# Single swaps in a minibinder against a lactonase family protein

Target, a lactonase family protein (possibly one domain of it): MAVSPDGRFVWTATRGEDVLSVFAVEGEGKELTPLTTVPCGGRWPRAITESDGVLYVANERSGDVTWFALDPGTGVPRRAGSVPVTAASCVAVG

Starting minibinder, 66 residues: MLRFEVTIDGDAPYRLVRRDGTVYVANDDEGEREFPNQLAAPEYLRDLAEDARREGRRYSTEFRFN

Predicted starting complex, target first:
Amino acid sequence: MAVSPDGRFVWTATRGEDVLSVFAVEGEGKELTPLTTVPCGGRWPRAITESDGVLYVANERSGDVTWFALDPGTGVPRRAGSVPVTAASCVAVG
Amino acid sequence: MLRFEVTIDGDAPYRLVRRDGTVYVANDDEGEREFPNQLAAPEYLRDLAEDARREGRRYSTEFRFN
């Protein structure tokens, strides 16, 4: 999963359904309220990370990385690009 | 930390780098290239890889999520 720098949003990826889910962080960080889902742009999203308002998604079965611009006010990801991966090394943190 | 790199013909890699909230592309031979927004840098790297592919050059694209 990934967390926005200001702590207001959480993003998760679901393998199989191949979607990204957006949650609002509420209750002093103790509650996650589901907001929306969007396609991850590939198949089998194995890892995701946020960097500078961009969500990168490593899609294991489609062999690519997709990335999404993150709306700073709503957390909604908008598809912004992709690239095929020729030498993939996706290390999940934790 | 995200590593996004493109290497062409075994030359020095082009690397996505973040410093003080700025996203840019670094290459040991060409130096650093700053971009006007956070999407332009990954687009530049993608375009490098796409151009190499279209020209039939040897290339690799690597991601690591640390």

The site lay mostly on target strands, where Y56 and W67 formed a largely nonpolar surface with A47, I48, V54, A58, V65 and V83. Target S51 and D52 offered polar side chains, and the loop around T86 offered backbone hydrogen bonds. The binder met this site mainly through helix 1, strand 5 and residues near both ends of its chain. All structures and outcomes here were computed predictions, not laboratory measurements.

1. P42R replaced a proline in binder helix 1 that rested against target Y56 and W67. The variant was predicted to be strongly destabilizing for binding, and the starting design remained the current lead. No reliable bound arrangement emerged. A long, charged side chain probably could not be accommodated against the two aromatic rings.

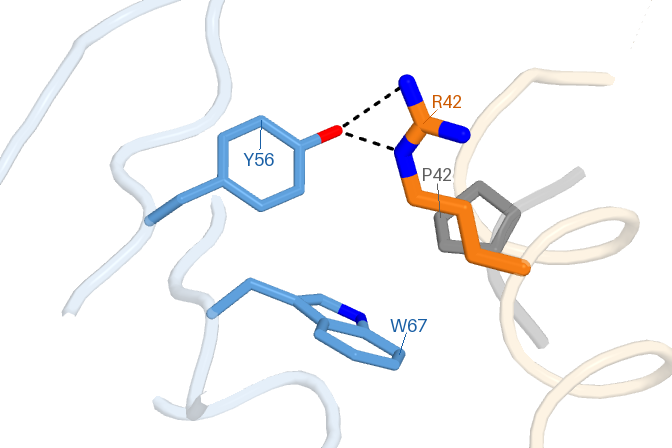
P42R beside target Y56 and W67, with the old side chain in gray, the new one in orange and target residues in blue. The close-ups each come from a single predicted structure, whose polar contacts are dashed; some don't hold up in repeat predictions, and the text doesn't count them.

2. L2R changed a leucine in the binder's N-terminal loop that contacted target T49 and Y56. The computed verdict was a loss, and the swap was dropped. The arginine found no consistent partner on the target, suggesting that a useful nonpolar contact had been given up with nothing in return.

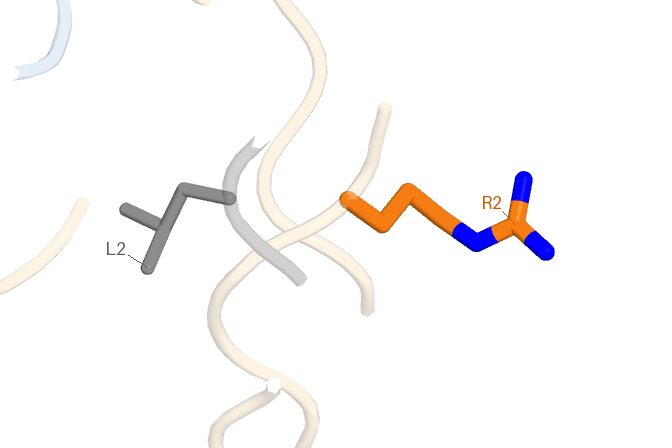
L2R, with the old binder laid onto the new pose and no target residue near enough to draw.

3. E43K reversed the charge of a helix 1 residue that only grazed target W67 and A80. In the modelled complex this was roughly affinity-neutral, and the current lead stood. The lysine still brushed W67, while binder T61 traded its backbone-to-backbone hydrogen bonds with target T86 and A87 for a backbone hydrogen bond to S89. Position 43 seemed too peripheral for its charge to matter much.

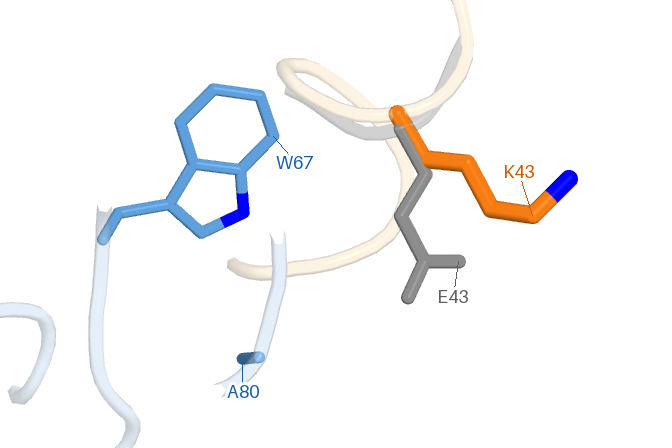
E43K with target W67 and A80.

4. F63L altered a strand 5 residue that lay against target V65, V83 and V85 and shared a backbone hydrogen bond with S89. The change was predicted to destabilize binding and was not kept. The leucine reached only target A58 and V65, and the hydrogen bond from binder R18 to target S51 disappeared, as did the backbone pairing of binder T61 with target T86. Leucine probably covered this nonpolar patch less fully than the ring had.

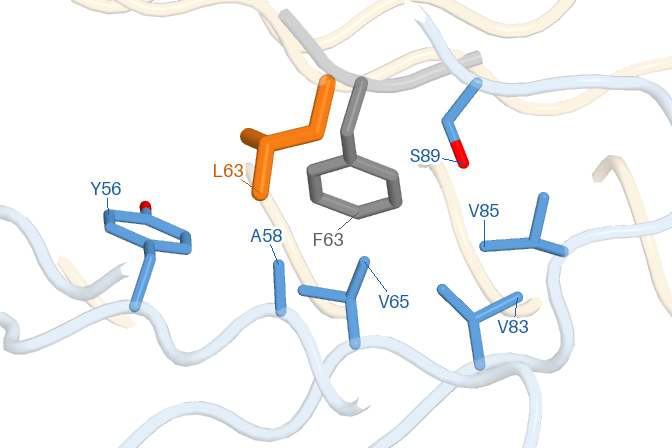
F63L among target Y56, A58, V65, V83, V85 and S89.

5. T61V replaced a strand 5 threonine that touched target V83 and made backbone hydrogen bonds with T86 and A87. The prediction was a gain, and this variant became the current lead. Valine preserved those interactions and added target V85. Elsewhere, binder F4 gained target Y56 and binder F63 gained A58, while binder L2 lost target T49 and binder F65 lost Y56. Exchanging a hydroxyl for a methyl group likely suited the two target valines while retaining the compact, branched shape.

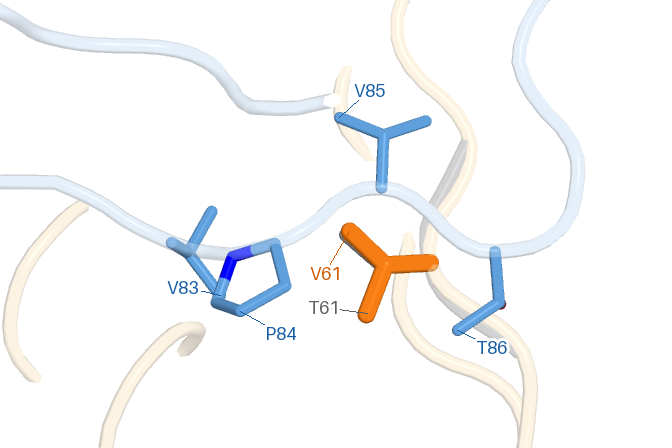
T61V alongside target V83, P84, V85 and T86.

6. R18K changed a strand 2 arginine that, in the current lead, lay against target D52 and formed a salt bridge with it. Predicted affinity was about the same, and arginine was retained. The lysine stayed in contact with D52 without the salt bridge, which suggested that this ion pair contributed little.

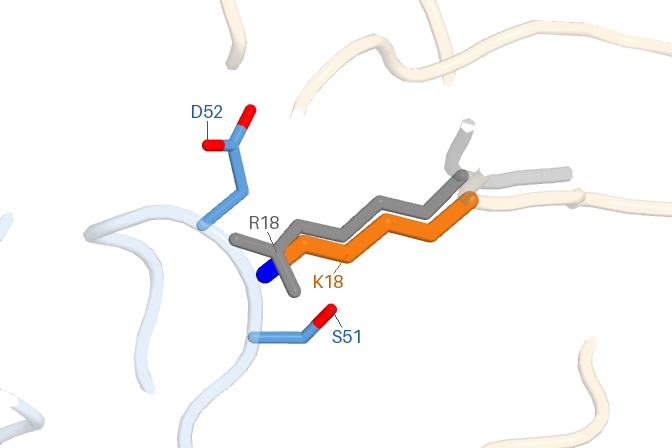
R18K near target S51 and D52.

7. R46I replaced a helix 1 arginine that stretched across target W67, S82 and V83. The swap was computed to be severely destabilizing for binding and was discarded. The binder could no longer be placed on the target with confidence. Isoleucine may have lacked the reach of arginine, whose flat, charged end can also interact favorably with a tryptophan ring.

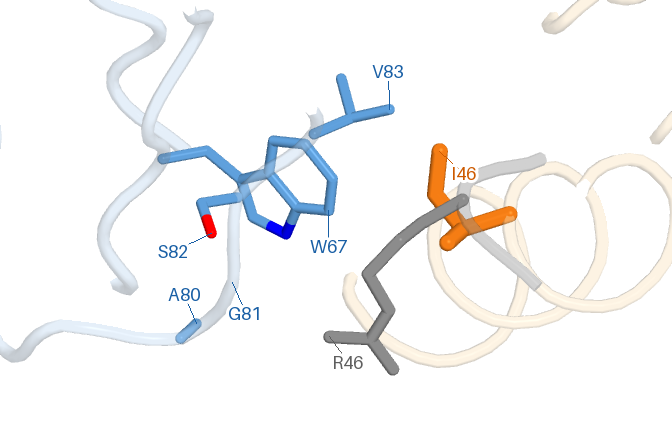
R46I with target W67, A80, G81, S82 and V83.

8. F65L changed a residue in the binder's C-terminal loop that sat against target A47, I48 and T49. The computed result was a gain, so the current lead now carried T61V+F65L. Leucine held the same contacts and added a backbone hydrogen bond with target G94. The smaller side chain may have let the end of the chain settle closer to the target.

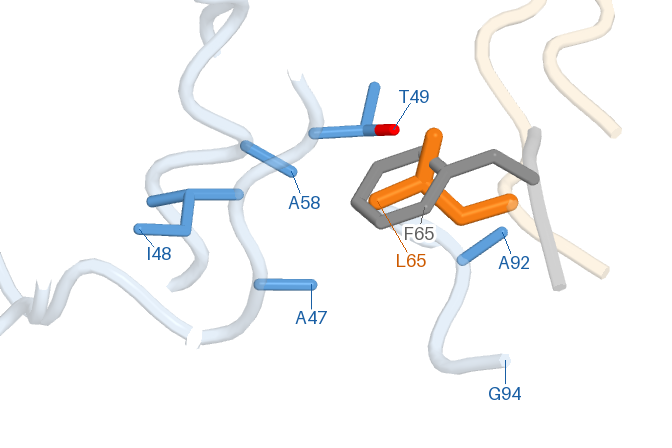
F65L among target A47, I48, T49, A58, A92 and G94.

9. F63L was made again, now on T61V+F65L, where the phenylalanine contacted target Y56, A58 and V65. It sharply reduced predicted affinity and was not carried forward. Leucine kept A58 and V65 but lost Y56, although binder L2 regained target T49. As in variant 4, the likely cause was that leucine spanned less of the surface. The same swap had thus fared oppositely at binder positions 63 and 65.

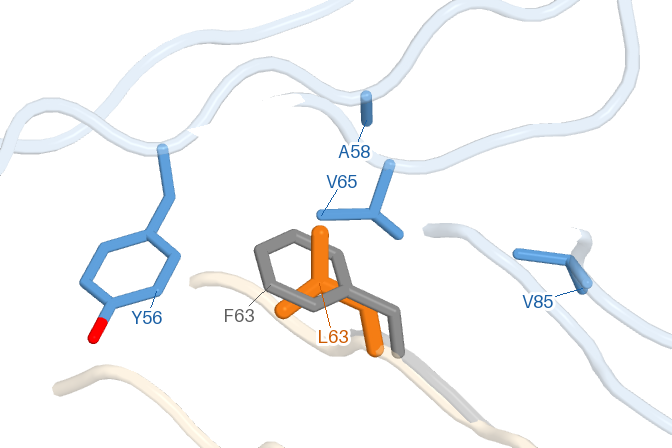
F63L with target Y56, A58, V65 and V85.

10. E43D shortened the helix 1 glutamate that lay at the fringe of target W67 and A80. The variant was predicted to be about neutral for binding, leaving the current lead unchanged. Aspartate formed a hydrogen bond to W67 without evident benefit. A polar bond at the edge of an interface may do little more than replace one made with water.

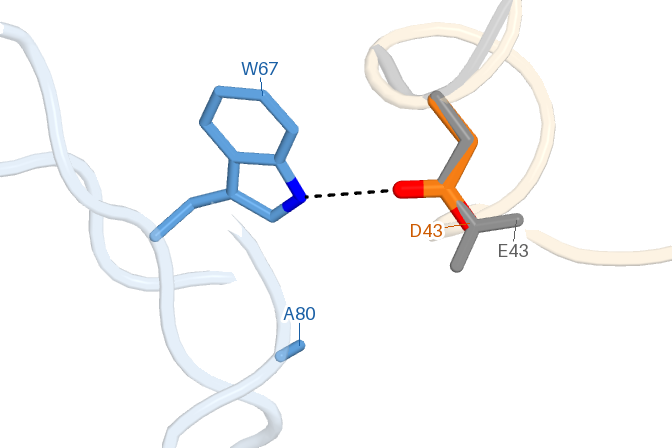
E43D beside target W67 and A80.

11. L16I moved the branch point of a strand 2 side chain that made only glancing contact with target Y56. The modelled outcome was a loss, and leucine stayed. Isoleucine touched Y56 just as lightly, so the contacts did not explain the result.

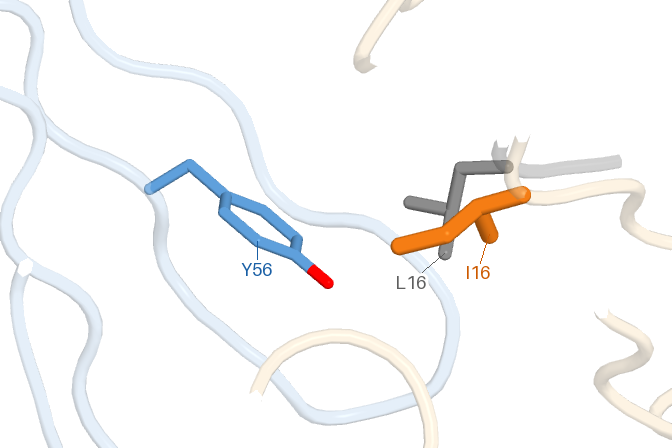
L16I near target Y56.

12. A49S added a hydroxyl to a helix 1 alanine that scarcely reached target V83. In the predicted complex the change was essentially affinity-neutral, and it was not adopted. Serine made the same marginal contact, probably too slight for the added polarity to count.

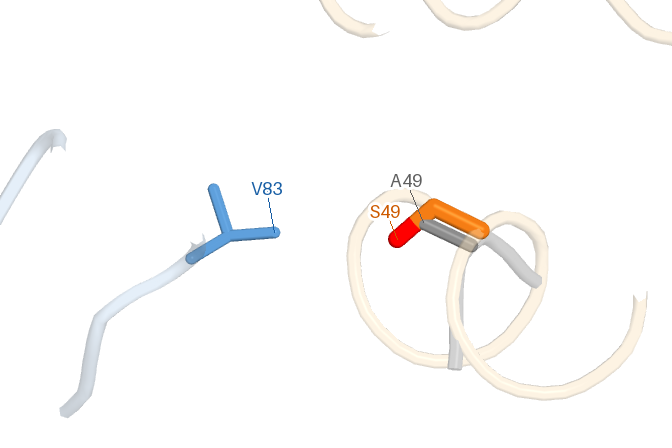
A49S near target V83.

13. V61Y replaced the strand 5 valine, which contacted target V83 and V85 and was hydrogen-bonded through the backbone to T86. The variant was predicted to destabilize binding greatly, and valine was kept. Tyrosine retained only V83, while binder P42 lost target Y56 and binder F63 lost target A58. The large ring probably pushed the strand out of position and disturbed packing beyond it.

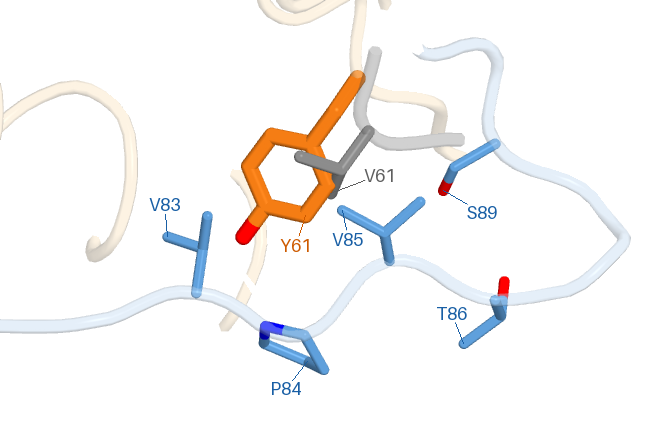
V61Y with target V83, P84, V85, T86 and S89.

14. P42W put tryptophan in place of the helix 1 proline facing target Y56 and W67. The computed verdict was a large loss, and the current lead stood. As with arginine, no dependable pose was found. Tryptophan is uncharged, so bulk seemed the likelier common cause.

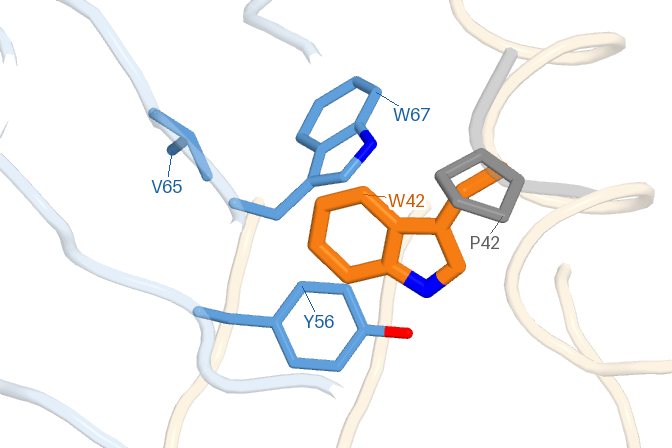
P42W with target Y56, V65 and W67.

15. P42F exchanged the same proline, still against target Y56 and W67, for phenylalanine. Predicted affinity fell steeply, and the swap was dropped. The ring contacted both residues and binder L39 gained W67, but binder F4 lost both aromatics and binder R18 lost its packing against target D52. Making room for phenylalanine appeared to shift other parts of the binder off the target.

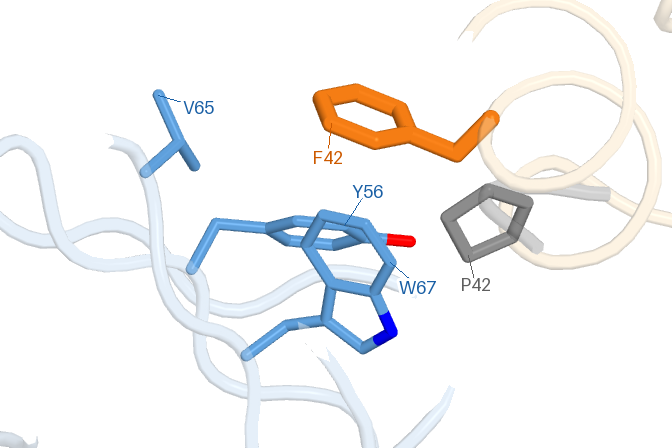
P42F with target Y56, V65 and W67.

16. P42V substituted valine for that proline opposite target Y56 and W67. The variant was predicted to stabilize binding and became the current lead. Valine kept both contacts, binder Q38 gained a hydrogen bond to target S51, and binder F63 gained target W67 and V83. Binder F4 and R18 lost the same contacts as in variant 15, so those losses alone could not account for that outcome. A compact nonpolar residue probably fitted the limited space while letting F63 pack more extensively.

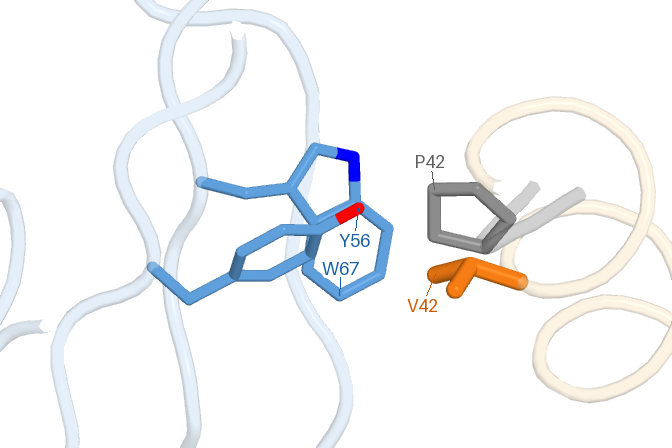
P42V with target Y56 and W67.

The best design overall was P42V+T61V+F65L. It was predicted to bind far better than the starting design, and its interface was modelled with confidence.

Final sequence: MLRFEVTIDGDAPYRLVRRDGTVYVANDDEGEREFPNQLAAVEYLRDLAEDARREGRRYSVEFRLN

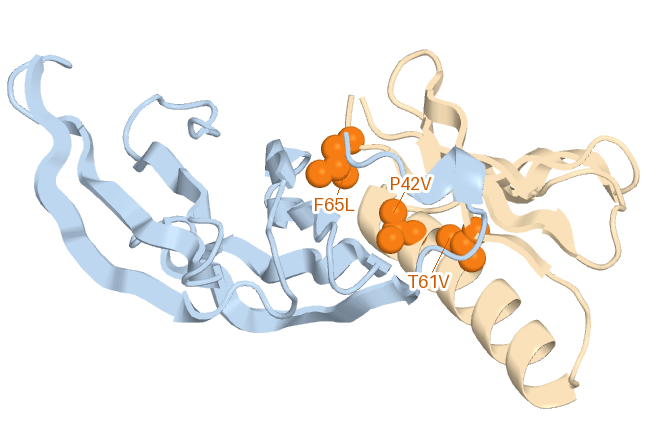
The whole final complex, with the target in pale blue, the binder in pale orange and side chains that differ from the start as orange spheres.

Taken together, the predictions favored nonpolar side chains sized to each part of the site. Binder position 42 did best with a compact valine against target Y56 and W67. Position 61 also preferred valine, beside target V85 and with its backbone paired to T86. Position 63 favored the broad ring of phenylalanine, which finally spanned target Y56, V65, W67 and V83, whereas position 65 favored leucine against target A47 to T49 and Y56 to A58. Its hydrogen bond to target G94 was absent from the final model, so fit may have mattered more than that bond.

The predictions also favored keeping binder R46 across target W67 and V83, binder L2 against target Y56, and binder L16, though each was compared with only one alternative. The swaps tried at binder positions 18, 43 and 49 made little difference. The changes to avoid, by these predictions, were large side chains at 42 or 61, leucine in place of the ring at 63, isoleucine at 46 or 16, and arginine at 2.